Student: What are the target and the starting binder?

Tutor: The target is a PqqD family protein from Thiotrichaceae: MVKPTTRSPLKKEDIVLRDIGDETVLYNPQTKAIHVLNKTSSMVWESCDGKHSLEMIEKKIRDKFEVSSAQDVKEDIIESLNKFSELGLINQ

The binder is a 66-residue minibinder that starts as: SKEKVLEIIRWMIPIFKDSKEDFRRALRQFLINIPNGSGGYRFPITDEERDQMIDDALAEYDRVIN

Structure prediction before any mutation:
């Protein structure tokens, strides 16, 4: 099982961001790879400032989307964080 | 959409100005992997369309970078 990489994820300083339309595009200079984030993953990415725990990110997203408890936001956040970690986008 | 993908490709060219081979590799990975993972961005293309887009992008790279 892959678990989240940190309790308060922190994006790497050298990741380059460009908004193109409604999508956020990231360039990772270490891997030289381009990644496109949908709206939910973009919000998770913005919260990777070393100051938000998983629970805080979940609350922020639930507040923003006014999501009922019927939707599993926590799993979506964990998937995004695991993907960011696998792609080398966040610090360990 | 194809227009957004082409805009991303044009944005990539100056990033990889020092190595056309790095551009080719990053572009191929980008086009193979979208839509991929929890990011959810979808751009379905055939292998043939992807290869054509790569060839077109490499020609544009040569025009821009010299």
């Amino acid at each position: 099982m892959v678990k989240p990489t940190t309790r308060s994820p922190l994006k790497k300083e050298d990741i380059v961001l460009r908004d193109i339309g409604d999508e956020t595009v990231l360039y990772n200079p270490q891997t030289k790879a381009i990644h496109v984030l949908n709206k939910t993953s973009s919000m998770v990415w913005e919260s990777c400032d070393g100051k938000h725990s998983l629970e805080m990110i979940e609350k922020k997203i639930r507040d923003k989307f006014e999501v009922s408890s019927a939707q599993d936001v926590k799993e979506d956040i964990i998937e995004s964080l695991n993907k960011f970690s696998e792609l080398g986008l966040i610090n360990q | 959409s194809k227009e957004k993908v082409l805009e991303i490709i044009r944005w990539m060219i100056p990033i990889f100005k020092d190595s056309k081979e790095d551009f080719r590799r990053a572009l191929r990975q980008f086009l193979i992997n979208i839509p991929n993972g929890s990011g959810g961005y979808r751009f379905p293309i055939t292998d043939e369309e992807r290869d054509q887009m790569i060839d077109d992008a490499l020609a544009e790279y040569d025009r821009v970078i010299n």

Student: Where do they meet?

Tutor: Mainly on the target's strands, where Ile20, Val25, Tyr27, Ile34 and Val36 form a hydrophobic surface bordered by Arg18, Glu23 and Lys32. The binder covers it with helix 1, helix 2 and a loop. All structures and binding effects here are predicted by computer, with none measured in a laboratory.

Student: What happens in round one, with G39A in the binder's loop?

Tutor: Predicted affinity is essentially unchanged, so the starting design remains the baseline. Ala39 keeps glycine's backbone hydrogen bond to target Asn38 and adds a contact with Leu37, but a methyl group apparently buries too little to matter.

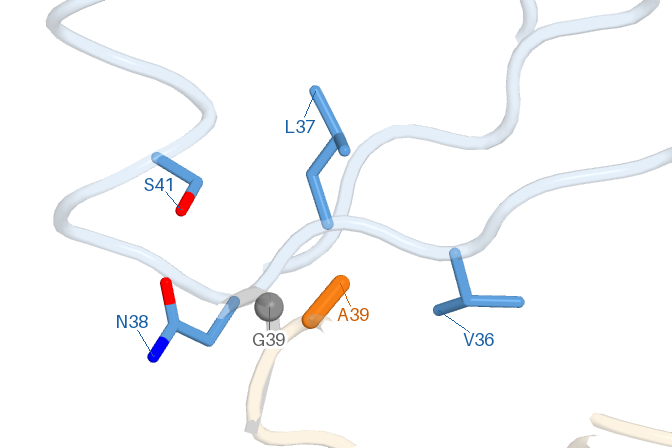
G39A is shown with target Val36, Leu37, Asn38 and Ser41, the old side chain in gray, the new one in orange and the target's residues in blue. Dashes in these pictures mark polar contacts in a single prediction; a bond that most other predictions lack is treated as absent in the text.

Student: What about F30W, in helix 2?

Tutor: It ties by the score and is not kept. Trp30 rests on target Ile34 and Val36 just as Phe30 does, so the larger ring finds no new partner. The binder's Gly39 also loses its bond to Asn38.

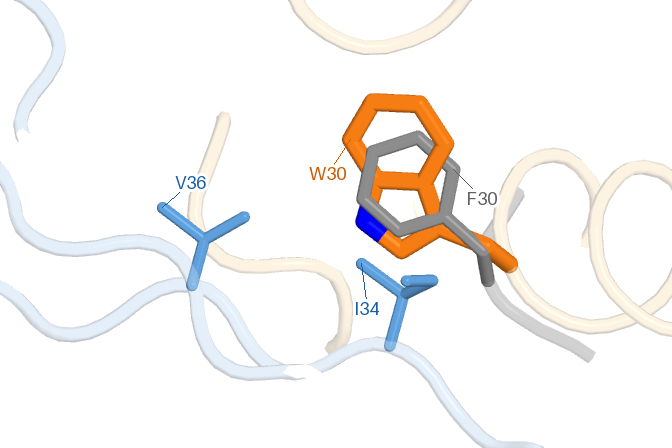
F30W is shown with target Ile34 and Val36.

Student: And Y41F, in the loop?

Tutor: Predicted affinity increases, and this becomes the baseline. Either ring lies against target Glu23 and Val36, and the Gly39 bond to Asn38 drops out, so the contacts don't explain the gain. Possibly tyrosine's hydroxyl is partly buried without a good partner, a cost that phenylalanine avoids.

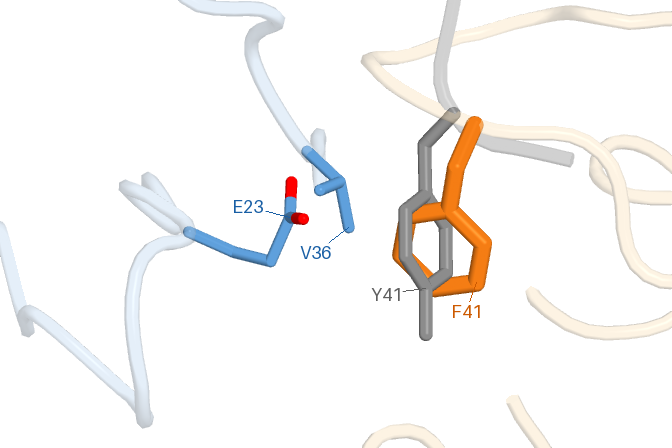
Y41F is shown with target Glu23 and Val36.

Student: How does F16W fare, in helix 1?

Tutor: It is inferior by the score, so Phe16 stays. Trp16 extends the contact from target Tyr27 to Lys32 and Ile34, but binder Asp22 loses its hold on Lys32, including their salt bridge. The bulky ring may displace a charge pair worth more than the added packing.

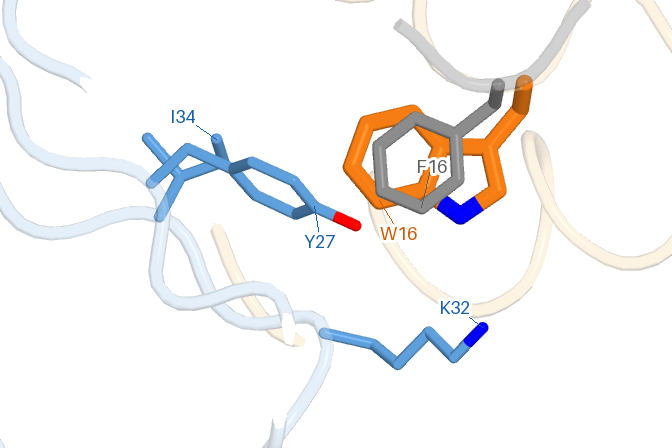
F16W is shown with target Tyr27, Lys32 and Ile34.

Student: Suppose F16Y comes together with D22M, in helix 2?

Tutor: Predicted affinity decreases, and both are dropped. Tyr16 trades the contact with target Tyr27 for a hydrogen bond to the Lys32 backbone. Met22 still touches Lys32 but has no charge for a salt bridge. The binder also shifts, separating its Lys4 from target Glu23 and its Glu7 from Ile20. Neither mutation can be blamed alone.

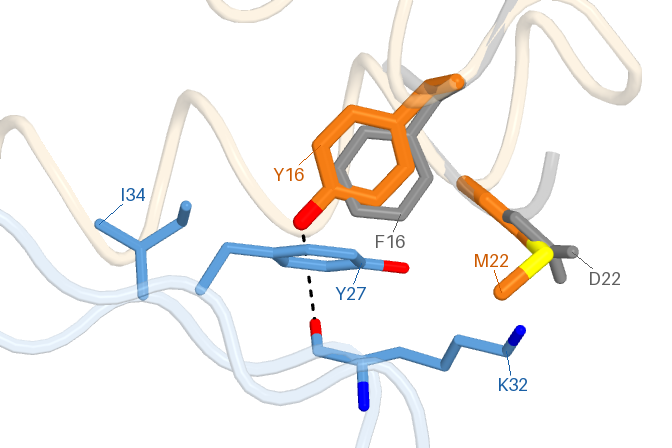
F16Y and D22M are shown with target Tyr27, Lys32 and Ile34.

Student: What does A59E do, in helix 3?

Tutor: The prediction hardly moves, and the baseline stands. Neither alanine nor glutamate makes lasting contact with the target from here, so the new charge has no partner across the interface.

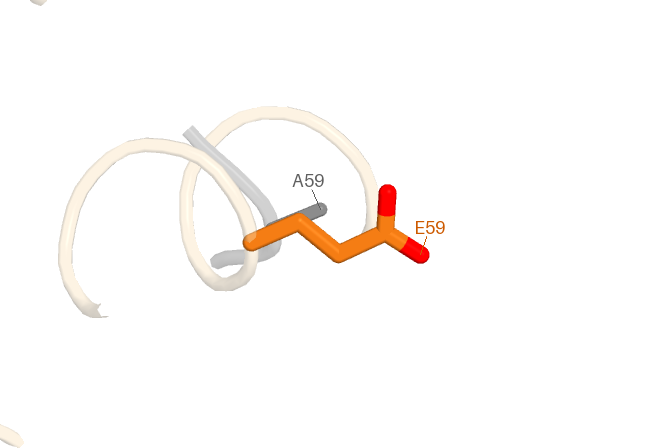
A59E is shown, with no target residue near enough to draw.

Student: And Q29R, in helix 2?

Tutor: It is level by the score and is set aside. Gln29 has no steady partner on the target, whereas Arg29 hydrogen-bonds to the backbone of Thr31 and Lys32. Those bonds may only just repay the cost of shedding water and fixing a flexible side chain.

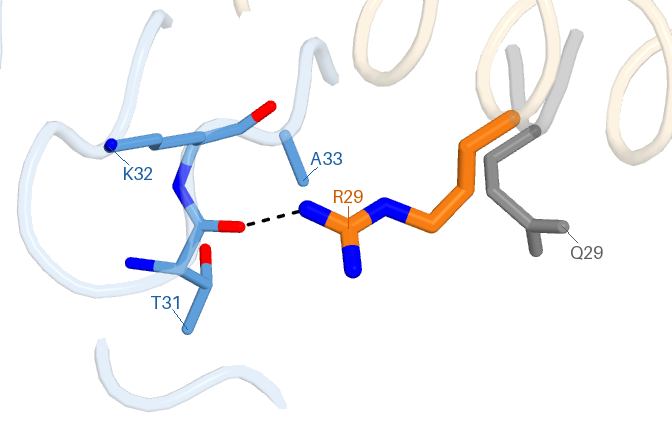
Q29R is shown with target Thr31, Lys32 and Ala33.

Student: Round eight pairs E7D, in helix 1, with F30S. What follows?

Tutor: Predicted affinity decreases sharply, and the pair is rejected. In the baseline, Glu7 leans on target Ile20 and Phe30 covers Ile34 and Val36. The variant cannot be placed reliably, so its contacts are unknown. Replacing a hydrophobic ring with small, polar serine is a plausible cause, though this round doesn't isolate it.

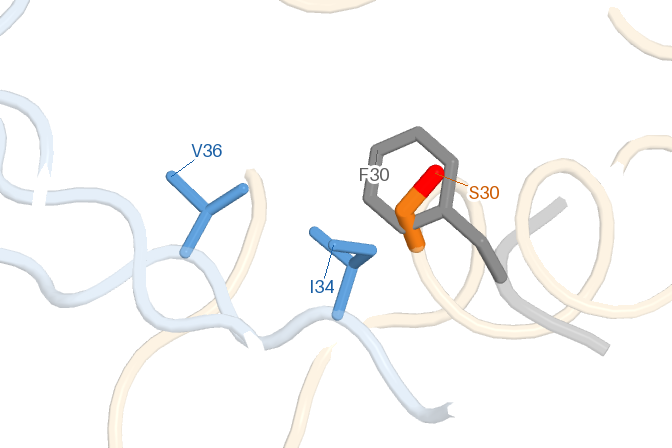
F30S is shown with target Ile34 and Val36.

Student: What comes of G39L?

Tutor: It is superior by the score and becomes the baseline, alongside Phe41. Gly39 only grazes target Val36 and Leu37. Leu39 nestles against Leu37, Lys83 and Phe84, while its backbone hydrogen-bonds to Asn38 and Ser41. Leucine seems long enough to fill a hydrophobic nook that alanine only begins to enter. Elsewhere, binder Trp11 loses its packing with Ile34, and Asp22 its packing with Lys32.

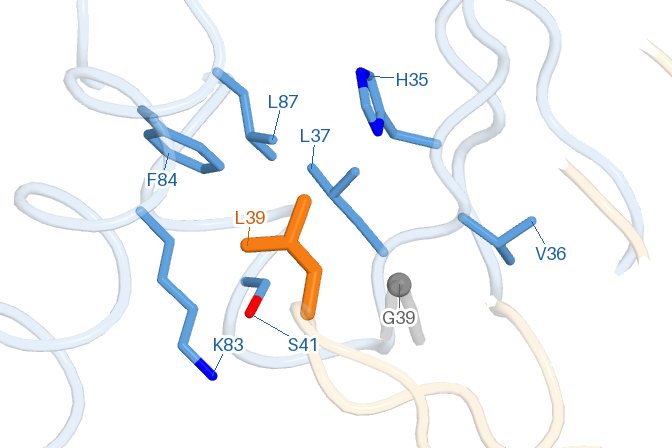
G39L is shown with target His35, Val36, Leu37, Ser41, Lys83, Phe84 and Leu87.

Student: How about E7D with L39E?

Tutor: Predicted affinity decreases, so Glu7 and Leu39 remain. Asp7 preserves a salt bridge that Glu7 makes to target Arg18, but no longer reaches Ile20. Glu39 holds none of leucine's contacts, as might be expected of a charge facing a greasy nook. The binder shifts, its Trp11 leaving Tyr27 and its Asp22 settling back against Lys32. The two mutations' shares cannot be separated.

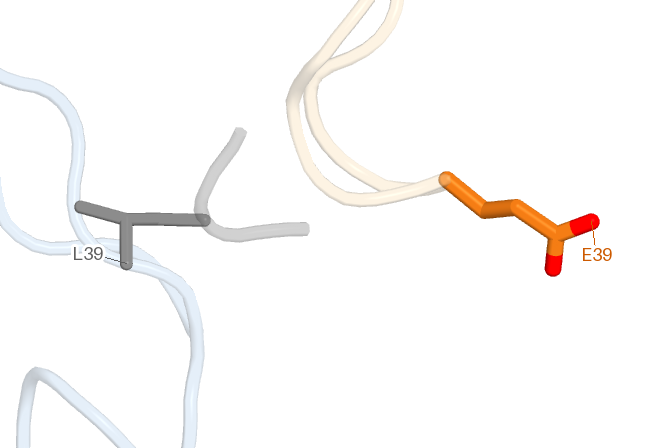
L39E is shown with the old binder overlaid on the new pose and no target residue near enough to draw.

Student: What is the effect of I8V, in helix 1?

Tutor: The variant is inferior by the score and is discarded. Ile8 spans target Ile20, Val25 and Val36, while Val8, one carbon smaller, touches only Val25. That probably leaves the hydrophobic center underfilled, despite a new contact between binder Leu39 and target His35.

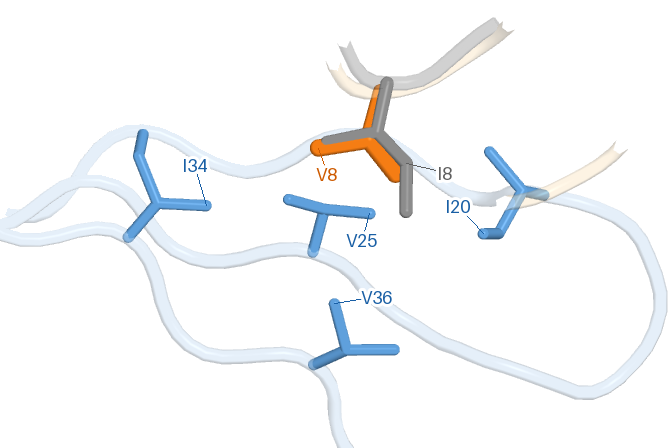
I8V is shown with target Ile20, Val25, Ile34 and Val36.

Student: And M12K with F16V, on the same helix?

Tutor: There is a large decrease in predicted affinity, and neither is kept. Met12 ordinarily sits on target Ile34 and Phe16 on Tyr27, but the variant has no dependable placement. Putting a charge on hydrophobic surface and removing an aromatic ring could each contribute.

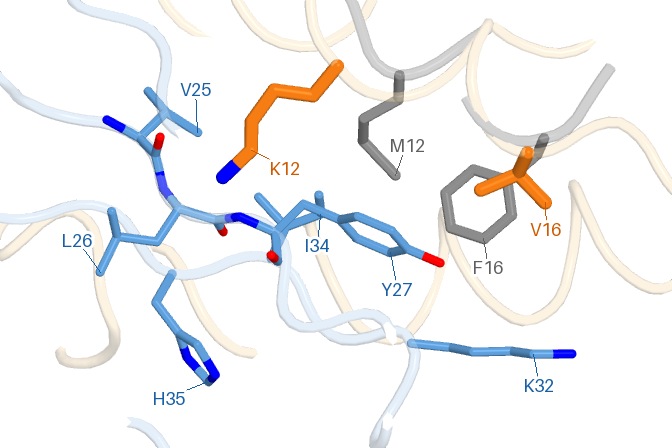
M12K and F16V are shown with the variant overlaid on the earlier design's pose, beside target Val25, Leu26, Tyr27, Lys32, Ile34 and His35.

Student: What does Q29R do now that Leu39 is present?

Tutor: Again, predicted affinity is about the same, and Gln29 stays. Arginine makes the same bonds to the target's Thr31 and Lys32 backbone and also touches Ala33, yet these additions bring no evident net benefit.

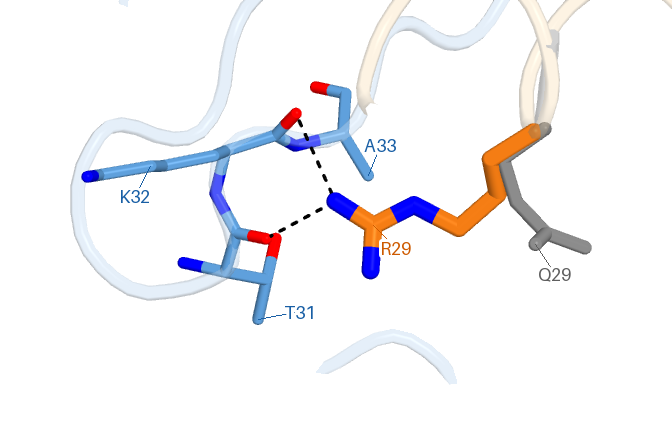
Q29R is shown with target Thr31, Lys32 and Ala33.

Student: What about K2R and P14E, both in helix 1?

Tutor: Predicted affinity increases, and both join the baseline. Neither position steadily touches the target, before or after. Elsewhere, binder Trp11 gains target Val16 and Phe16 gains Lys32, while Glu7 loses its salt bridge to Arg18. Proline disrupts helical hydrogen bonding, so replacing it may help this helix settle, but the credit belongs to the pair.

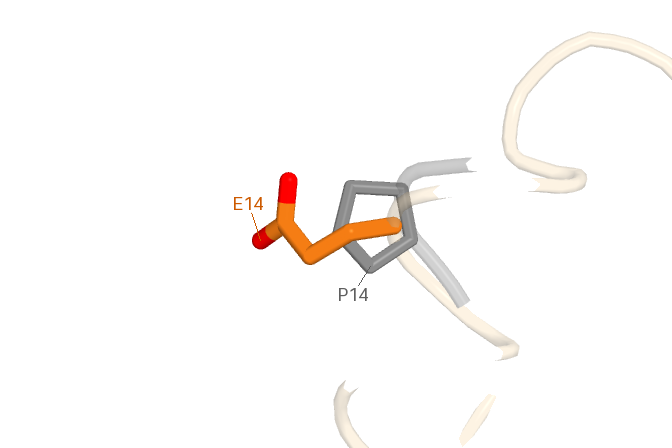
P14E is shown, with no target residue near enough to draw.

Student: How does S38V turn out, in the loop?

Tutor: It matches the baseline by the score and is not adopted. Serine and valine both merely brush target Lys83 and Leu87, so the added hydrophobicity probably stays mostly exposed.

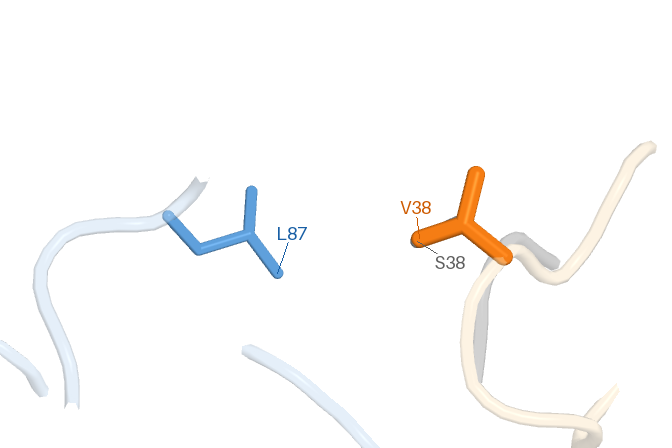
S38V is shown with target Leu87.

Student: And P35R, in helix 2?

Tutor: No real change in predicted affinity results, so Pro35 remains. Neither residue engages the target, although binder Ile8 slips off Val36. Replacing a proline is evidently no automatic gain.

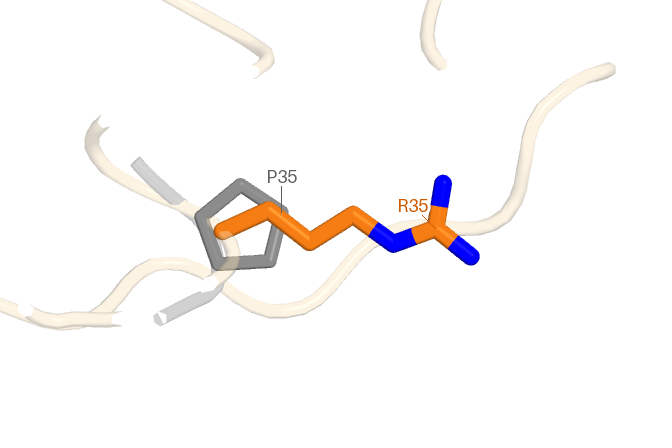
P35R is shown, with no target residue near enough to draw.

Student: What happens with I15W, in helix 1?

Tutor: Predicted affinity holds roughly steady, and the baseline is retained. Ile15 touches target Tyr27, whereas Trp15 also spreads over Val16, Arg18, Val25 and Ile34. Its binder neighbors rearrange: Lys4 and Trp11 pick up Ile20 and Phe16 picks up Ile34, but Ile8 loses Ile20 and Val36, and Trp11 loses Val16. The gains and losses seem to cancel.

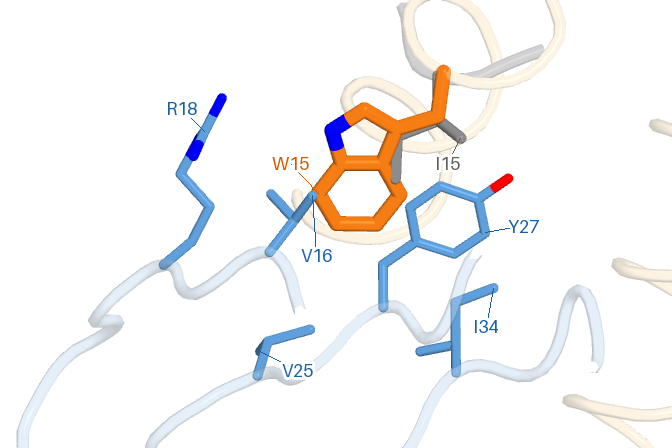
I15W is shown with target Val16, Arg18, Val25, Tyr27 and Ile34.

Student: Which design is best overall?

Tutor: The one carrying K2R, P14E, G39L and Y41F. It is far superior to the start by the score, and its interface is predicted with confidence: SREKVLEIIRWMIEIFKDSKEDFRRALRQFLINIPNGSLGFRFPITDEERDQMIDDALAEYDRVIN

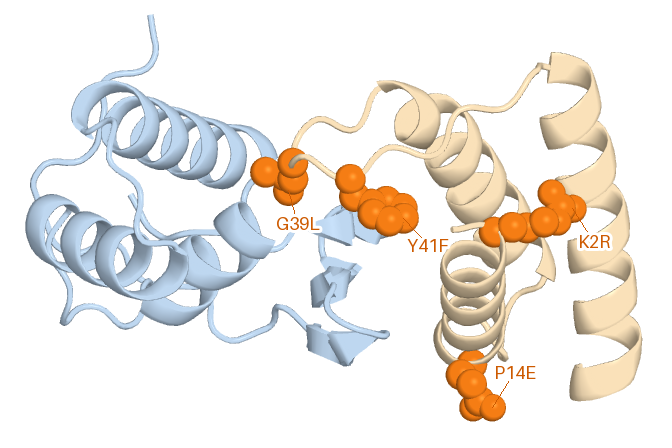
The whole final complex is shown with the target in pale blue, the binder in pale orange and the side chains that differ from the start as orange spheres.

Student: So what does this target want from a binder?

Tutor: The predictions favor well-fitted hydrophobic cover for its strands. Binder Ile8 spans target Ile20, Val25 and Val36, and Trp11 stretches over Val16, Leu17, Arg18, Val25 and Tyr27. Ile15 and Phe16 also meet Tyr27, while Met12 and Phe30 cover Ile34. In the loop, they favor phenylalanine over tyrosine at 41, and leucine at 39 to reach target Leu37, Lys83, Phe84 and Leu87. Charges sit at the rim, where binder Lys4 pairs with Glu23 and Asp22 with Lys32. An unbroken helix 1 may also help.

The predictions disfavor shrinking Ile8 or enlarging Phe16 to tryptophan. They also disfavor the combinations that put charge at 12 or 39, serine at 30, or methionine at 22, though those mutations are never tested alone. Extra contacts at 15 or 29 bring no predicted gain, so fit appears to matter more than simply touching more of the target.